# Mutating a nanobody against a DUF982 protein

The surface this nanobody covers has two parts: a helical face rich in acidic side chains, and a neighbouring strand with exposed backbone and hydrophobic side chains around it. It belongs to a DUF982 domain-containing protein from Phyllobacteriaceae.

Target sequence: MNDRMFDSAVFVKSGDNLVQEITCLEDALEFLYEWPKDRRGPIHQTALRACQRAFDSDYPLSAARDAFSGFAKAARILEEEVSTTMPWMMGRGGEGGGVTA

Starting nanobody: QVQLVESGGGVVQPGRSLRLSCAASGFTLSKFRSGWYRQAPGKQRELVASISRIADLINYADSVKGRFTISRDNSKNTMYLQMNSLKPEDTAVYYCATRERGFYGQPRAEHWGQGTQVTVSS

Computed backbone of the complex, before any changes:
């Protein structure tokens, strides 16, 4: 019924030392709408437009996923490898140097 | 503790309307993605409509677009499904449900109501 699932999840770092799993278009849109307004720039706007177009119409899910991943990378929250032990799983007191918001 | 209770189901003629309610207790409904699902006898349960934590993100099954409207009243901690122009194909048990955000290495928790029967027949 709701076939808005991405081919693979996008993983994003959380401020509480968790990795959020973005598996579908609704997850991505909710994340983009919750992103701090004072940190919304052109890359956020591009991702939001792409995800909204895919939500509203036939715009390709893969393009929306790529746009969201680009936003997450630019915001320095993209987690590119979740299958290995991650030093940035920071419940142990580390800081993710250079990470914004 | 956490509870979802559906109401408003019944038997109606084709073309008529019903409004379903889903009252939440023990938690704040607007903190979760929520939706209405239905299951007809012998069929798999299907999504009818969903509403995100951000109420601007609303999705409908193609079969109900233009006829059904999901909404949420946060002051009453209640979700609604307005069902207009009902058809015999809409006959099912209707469930409300909520779903948490997903985190790597954790299952997503779901909460389900008990269901309310909607029957559309002459």
């Amino acid at each position: 019924m709701n076939d808005r699932m991405f081919d693979s999840a996008v993983f994003v770092k959380s401020g509480d030392n968790l990795v959020q799993e973005i598996t579908c278009l609704e997850d991505a849109l909710e994340f983009l709408y919750e992103w701090p307004k004072d940190r919304r720039g052109p890359i956020h706007q591009t991702a939001l437009r792409a995800c909204q177009r895919a939500f509203d119409s036939d715009y390709p899910l893969s393009a929306a996923r790529d746009a969201f991943s680009g936003f997450a990378k630019a915001a320095r929250i993209l987690e590119e490898e979740v299958s290995t032990t991650m030093p940035w799983m920071m419940g142990r007191g580390g800081e993710g140097g250079g990470v914004t918001a | 503790q956490v509870q979802l209770v559906e109401s408003g189901g019944g038997v109606v003629q084709p073309g008529r309307s019903l409004r379903l309610s889903c009252a939440a207790s023990g938690f704040t409904l607007s903190k979760f993605r929520s939706g209405w699902y239905r299951q007809a006898p012998g069929k798999q349960r299907e999504l009818v409509a969903s509403i995100s934590r951000i109420a601007d993100l609303i999705n409908y099954a193609d079969s109900v677009k233009g006829r059904f409207t999901i909404s949420r009243d946060n002051s009453k901690n209640t979700m609604y499904l307005q069902m207009n122009s009902l058809k015999p194909e809409d006959t099912a048990v209707y469930y409300c449900a909520t779903r948490e955000r997903g985190f790597y290495g954790q299952p997503r928790a779901e909460h389900w109501g008990q269901g309310t029967q909607v029957t559309v027949s002459s």

All structures and outcomes here are computed, so a gain or loss describes the predicted quality of the interface, untested by experiment. Each trial mutates the template, meaning the best design so far. Numbering runs sequentially along each chain, without an antibody scheme. Mutated residues always belong to the binder, whose binding loops are CDR1, CDR2 and CDR3.

## Trial 1: Asn59→His and Tyr104→Phe

Q: What do Asn59→His in CDR2 and Tyr104→Phe in CDR3 do?

A: The prediction is about level, and the template stays. Asn59 rests against target Phe55, whereas histidine finds no steady partner. Phe104 keeps tyrosine's packing with target Phe11, Val19 and Val82 and its backbone hydrogen bond with Val19. Lacking the hydroxyl, it loses a bond to the Val82 backbone, which appears dispensable.

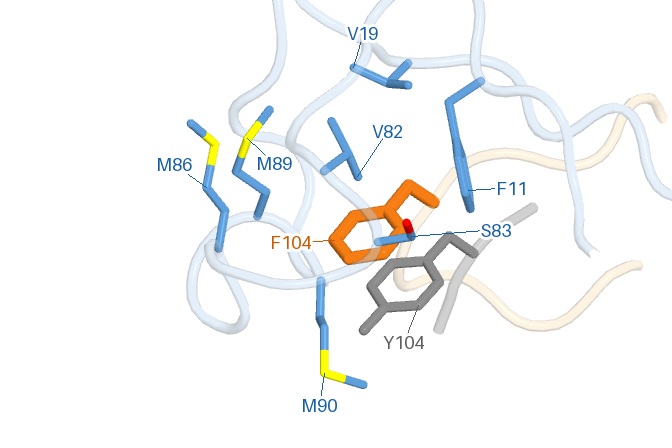
Tyr104→Phe, with the old side chain gray, the new one orange, and target residues including Phe11, Val19 and Val82 blue. The close-ups each come from a single predicted structure, whose polar contacts are dashed; the description keeps to bonds found in a majority of the models.

## Trial 2: Arg33→Gly and Phe103→Arg

Q: How does the design fare with Arg33→Gly in CDR1 and Phe103→Arg in CDR3?

A: It takes a large predicted loss. In the template, Arg33 forms salt bridges with target Glu26, Asp27 and Glu30, while Phe103 lies against target Leu18 and Gln20. The variant cannot be placed reliably, but glycine has no charge to offer those acids, and arginine may be a poor substitute for a hydrophobic ring.

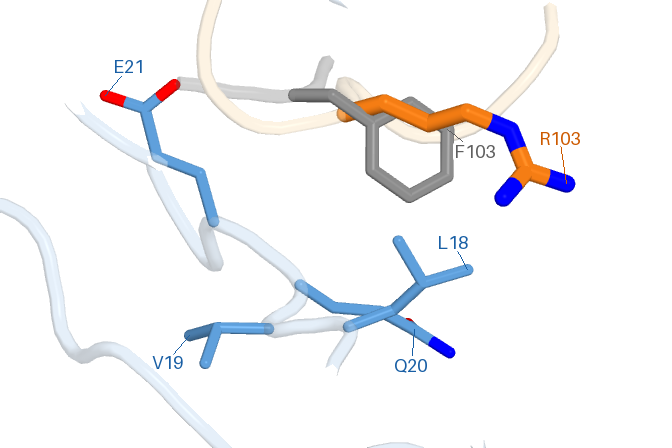
Phe103→Arg beside target Leu18, Val19, Gln20 and Glu21.

## Trial 3: Arg33→Tyr and Phe103→Arg

Q: What if Phe103→Arg comes with Arg33→Tyr?

A: The result is a predicted loss, again without a dependable pose. It is milder than in trial 2, and only position 33 differs. Tyrosine may preserve some of arginine's packing against target Glu26, though it cannot replace the salt bridges.

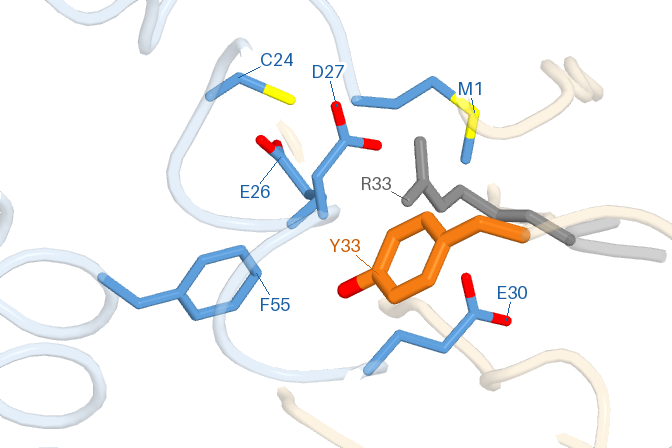
Arg33→Tyr with target residues including Glu26, Asp27 and Glu30.

## Trial 4: Tyr104→Trp and Arg108→His

Q: What follows from Tyr104→Trp and Arg108→His, both in CDR3?

A: Little changes in the prediction, so the template stands. The larger Trp104 adds packing with target Glu21 and Thr85 but drops the hydrogen bond to Val82. His108 still bonds to target Glu21, while arginine's hydrogen bond to Thr23 and salt bridge with Asp27 disappear. The effects may cancel, or each may be small.

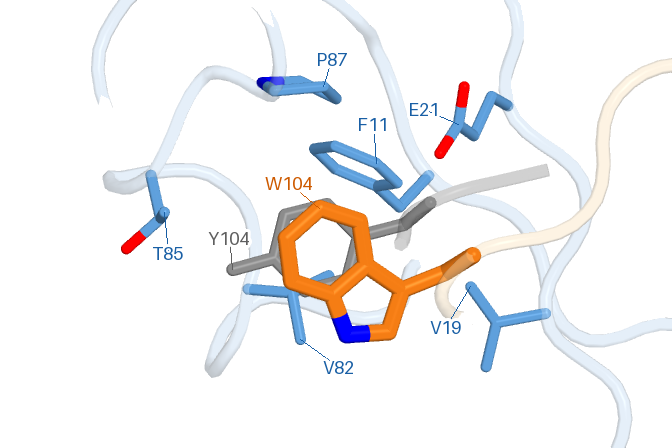
Tyr104→Trp near target Phe11, Val19, Glu21, Val82 and Thr85, with the old binder laid onto the new pose.

## Trial 5: Ile54→Gln and Tyr104→Val

Q: Where do Ile54→Gln in CDR2 and Tyr104→Val lead?

A: They give a predicted gain, and both enter the template. Ile54 packs against target Tyr33, whereas Gln54 only grazes target Glu34. Val104 gives up target Val82 but retains Phe11, Val19 and the backbone bond, so an aromatic ring seems unnecessary here. The binder shifts, and its Arg33 gains packing with target Glu30. That reseating may help, though neither mutation can be credited alone.

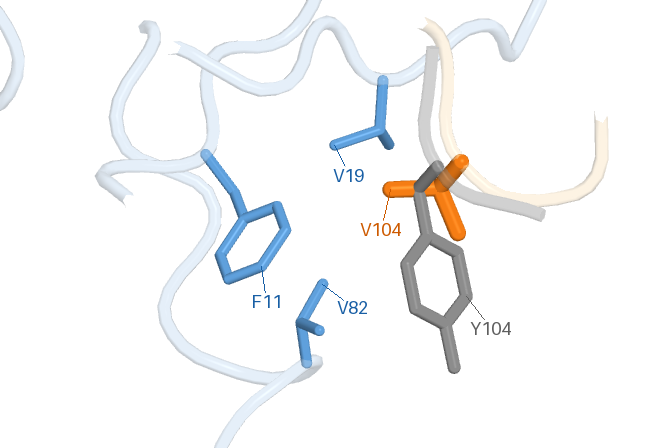
Tyr104→Val with target Phe11, Val19 and Val82.

## Trial 6: Arg53→Lys and Arg108→Tyr

Q: How does the template respond to Arg53→Lys in CDR2 and Arg108→Tyr?

A: A loss is predicted, and the variant's placement is uncertain. Arg53 normally bridges to target Glu30 and Glu34, and Arg108 engages target Thr23 and Asp27. Lysine keeps the charge but lacks arginine's broad, forked tip, while tyrosine removes a charge outright. Either could weaken the fit to the acidic helix.

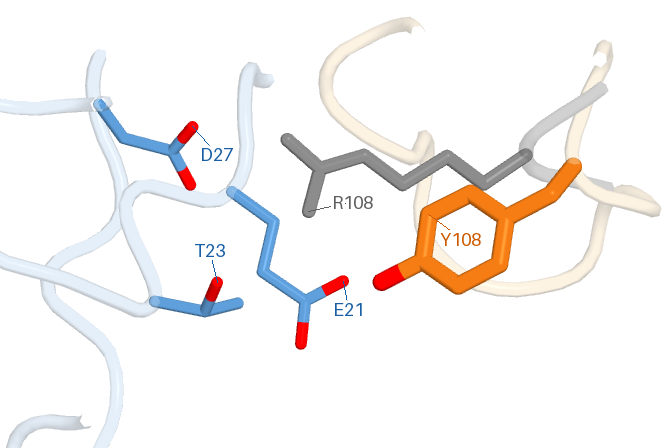
Arg108→Tyr near target Glu21, Thr23 and Asp27, with the variant laid onto the earlier pose.

## Trial 7: Arg33→Asn and Asn59→Lys

Q: What happens with Arg33→Asn and Asn59→Lys?

A: The predicted loss is large, and no convincing complex emerges. Short, neutral asparagine cannot reproduce Arg33's salt bridges with target Asp27 and Glu30. Lysine supplies a positive charge where Asn59 meets target Phe55, but that apparently does not compensate and may do harm itself.

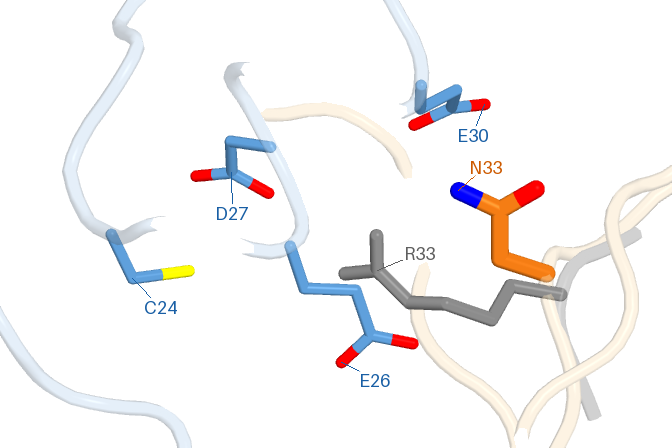
Arg33→Asn with target Cys24, Glu26, Asp27 and Glu30.

## Trial 8: Ser52→Arg and Phe103→Thr

Q: What is the effect of Ser52→Arg in CDR2 with Phe103→Thr?

A: This pair brings a large predicted loss and leaves the pose unresolved. Little Ser52 sits against target Glu30, where arginine may be too bulky despite its complementary charge. Threonine, meanwhile, offers target Leu18 and Gln20 much less surface than Phe103 does.

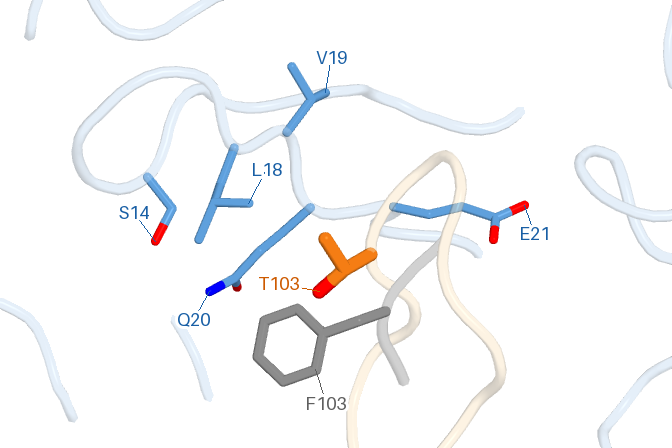
Phe103→Thr beside target residues including Leu18 and Gln20.

## Trial 9: Arg53→Met and Gln106→Gly

Q: How do Arg53→Met and the CDR3 mutation Gln106→Gly turn out?

A: A large loss is predicted, with no trustworthy structure to inspect. Methionine is long but uncharged, so it cannot form salt bridges with target Glu30 and Glu34. Gln106 only brushes target Leu18, which makes position 53 the likelier cause, although glycine could also loosen CDR3.

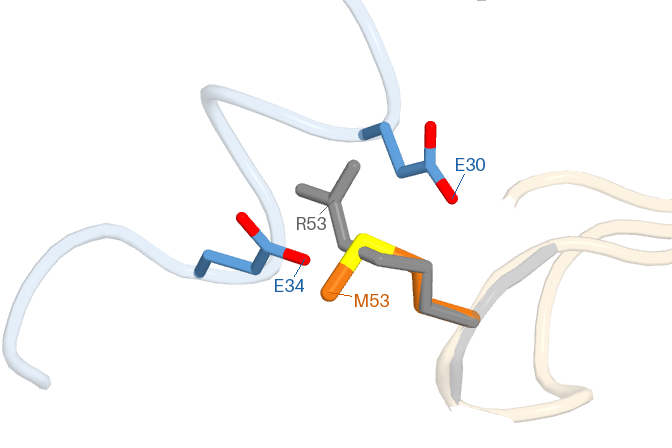
Arg53→Met near target Glu30 and Glu34, with the variant laid onto the earlier pose.

## Trial 10: Arg53→Asp and Phe103→His

Q: What comes of Arg53→Asp and Phe103→His?

A: They cause a large predicted loss. The binder's position is unclear, but aspartate would probably repel target Glu30 and Glu34, which arginine attracts. Histidine also presents a smaller, more polar ring to target Leu18 and Gln20.

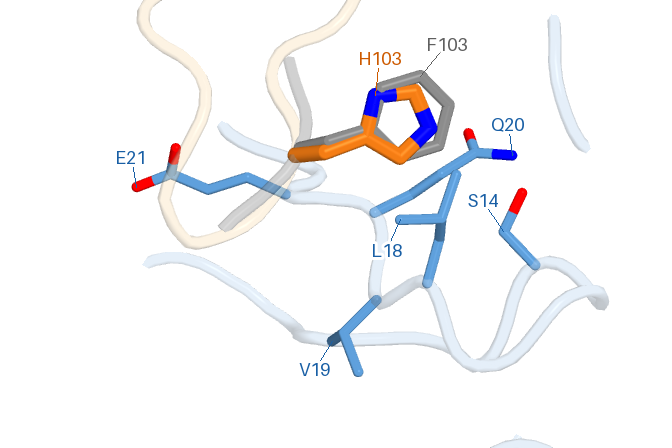
Phe103→His beside target residues including Leu18 and Gln20.

## Trial 11: Arg33→His and Leu57→Val

Q: What about Arg33→His together with Leu57→Val in CDR2?

A: The outcome is a predicted loss, without a reliable pose. Histidine is mostly neutral and probably cannot hold target Asp27 and Glu30 as arginine does. Valine may also fall short of target Leu29 and Tyr33, the hydrophobic patch beneath Leu57.

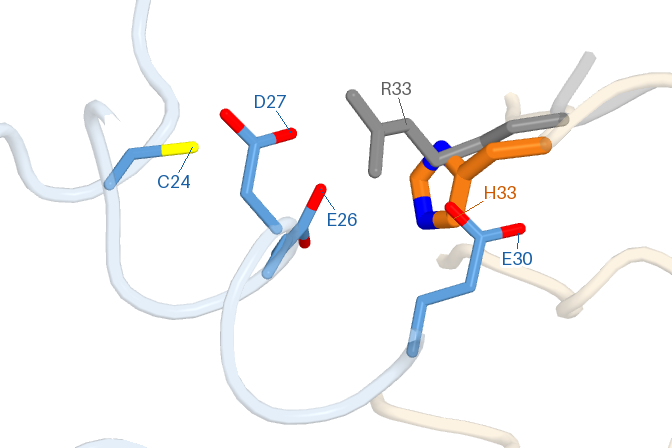
Arg33→His with target Cys24, Glu26, Asp27 and Glu30.

## Trial 12: Asp56→Tyr and Val104→Met

Q: How does Asp56→Tyr in CDR2 perform alongside Val104→Met?

A: Together they make a predicted loss. Tyr56 leans on target Tyr33, which aspartate hardly reaches, and Met104 adds target Val82 to valine's contacts. However, the binder moves: its Arg33 loses packing with target Glu30, and its Arg101 with target Gln20. The bulkier side chains may gain local contact at the expense of the overall fit.

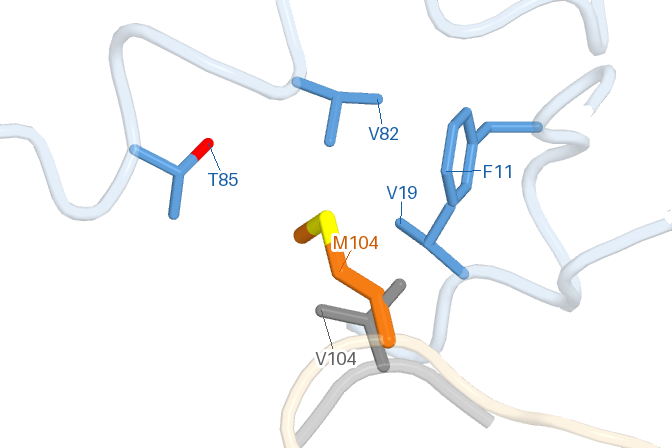
Val104→Met with target Phe11, Val19, Val82 and Thr85.

## Trial 13: Arg99→Glu and Gly102→Arg

Q: What do Arg99→Glu and Gly102→Arg do in CDR3?

A: They yield a predicted gain and are carried forward. The contacts do not explain why. Arg99 has no steady partner, and Glu99 lies near the like charge of target Asp27. Arg102 simply keeps glycine's backbone hydrogen bond with target Glu21. As the pose adjusts, binder Val104 reaches target Met86, but binder Arg33 loses packing with target Glu30, and binder Arg108 releases target Thr23 and Asp27.

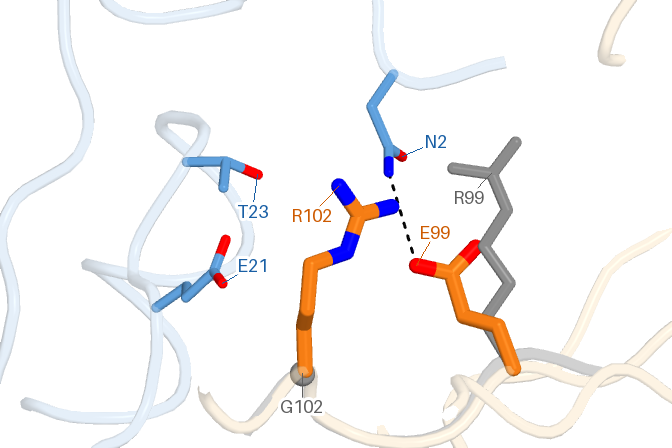
Gly102→Arg and Arg99→Glu with target Asn2, Glu21 and Thr23.

## Trial 14: Glu100→Ser and Ala109→Glu

Q: How does the design fare with Glu100→Ser and Ala109→Glu, also in CDR3?

A: A gain is predicted, and both join the template. Neither position touches the target consistently, before or after. Moving a negative charge along the loop might alter its shape or electrostatics, but no direct contact accounts for the result.

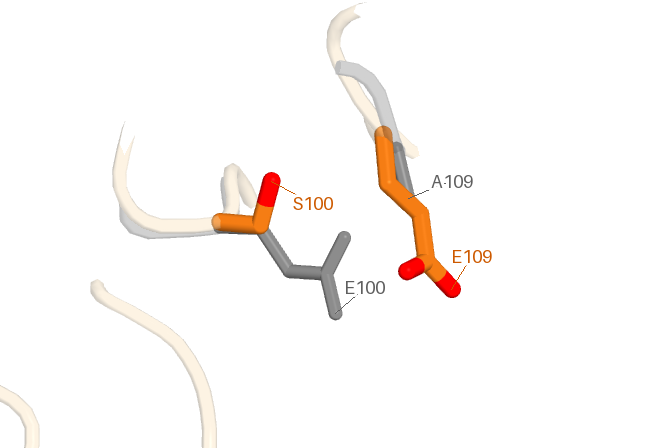
Glu100→Ser and Ala109→Glu, with no target residue close enough to draw.

## Trial 15: Phe103→Tyr and Val104→Tyr

Q: What results from the neighbouring mutations Phe103→Tyr and Val104→Tyr?

A: The design shows a predicted loss. Tyr103 still meets target Leu18 and Gln20, and Tyr104 adds target Glu21 to its packing. Binder Arg53 and Arg101 even gain salt bridges with target Glu30 and Glu34, respectively. These contacts leave the loss unexplained.

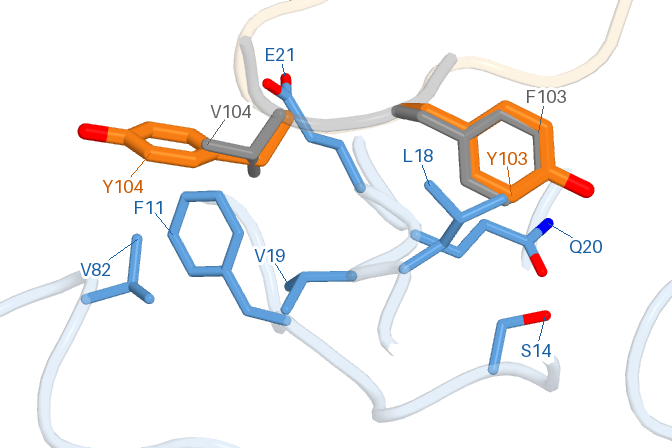
Phe103→Tyr and Val104→Tyr with target residues including Phe11, Leu18, Val19 and Gln20.

## Trial 16: Arg53→Leu and Leu57→Tyr

Q: Where do Arg53→Leu and Leu57→Tyr take the design?

A: They lead to a large predicted loss. Leu53 makes a backbone hydrogen bond to target Glu34, but arginine's salt bridge there and its contacts with Glu30 are gone. Tyr57 keeps target Glu26, Leu29 and Tyr33 while losing Phe55, and binder Asn59 no longer bonds to Glu26. Both the missing charge and the larger ring could contribute.

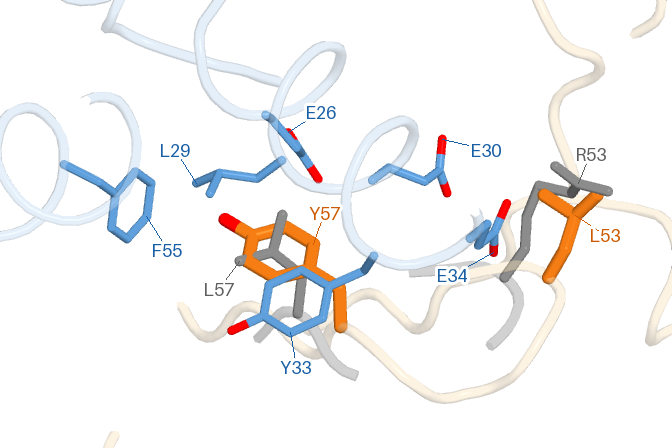
Arg53→Leu and Leu57→Tyr with target Glu26, Leu29, Glu30, Tyr33, Glu34 and Phe55.

## Trial 17: Arg53→Ile and Asn59→Thr

Q: What happens with Arg53→Ile and Asn59→Thr?

A: The prediction is a large loss. Ile53 preserves the backbone bond and packing with target Glu30, but not the salt bridge with Glu34. Thr59 only skims target Glu26 and Phe55, where asparagine hydrogen-bonds and packs. The pose changes, and binder Arg101 leaves target Gln20 and pairs with target Glu34, apparently without making up the difference.

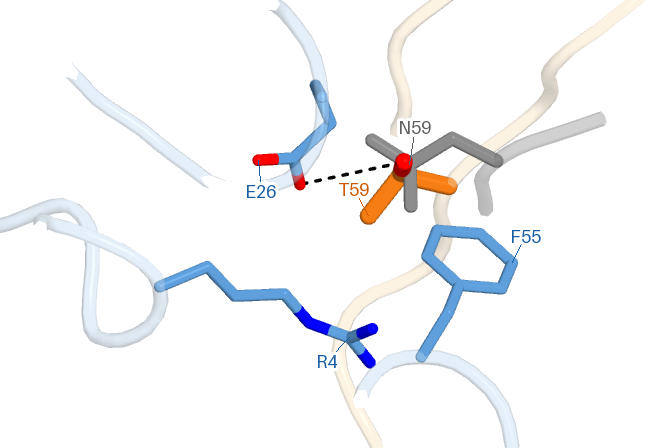
Asn59→Thr with target Arg4, Glu26 and Phe55.

## The resulting design

The best design comes from trial 14 and carries Ile54→Gln, Arg99→Glu, Glu100→Ser, Gly102→Arg, Tyr104→Val and Ala109→Glu. It shows a large predicted gain over the start, with moderate confidence in the modelled interface.

Final nanobody: QVQLVESGGGVVQPGRSLRLSCAASGFTLSKFRSGWYRQAPGKQRELVASISRQADLINYADSVKGRFTISRDNSKNTMYLQMNSLKPEDTAVYYCATESRRFVGQPREEHWGQGTQVTVSS

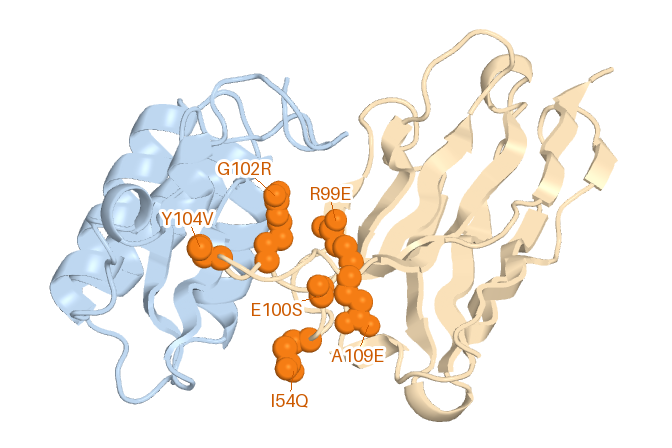
The final complex, with the target pale blue, the binder pale orange and the side chains that differ from the start as orange spheres.

## What this target wants from a binder

On the acidic helix, the predictions favor binder Arg33 facing target Asp27 and Glu30, and binder Arg53 facing target Glu30 and Glu34. Every variant replacing either arginine fares worse, even with lysine at 53, although each also carries a second mutation. Nearby, the favored designs keep a small Ser52, an aliphatic Leu57 on target Leu29 and Tyr33, and Asn59 beside target Glu26 and Phe55.

Along the strand, the predictions favor backbone hydrogen bonds from binder positions 102 and 104 to target Glu21 and Val19, with binder Phe103 over target Leu18 and Gln20. A compact valine at 104 suffices against target Phe11 and Val19. The contacts of binder Arg108 seem expendable, and CDR3 positions away from the target are worth varying.

The predictions argue against neutralizing or reversing the charges at binder positions 33 and 53, replacing Phe103, or adding bulk merely to make more contacts.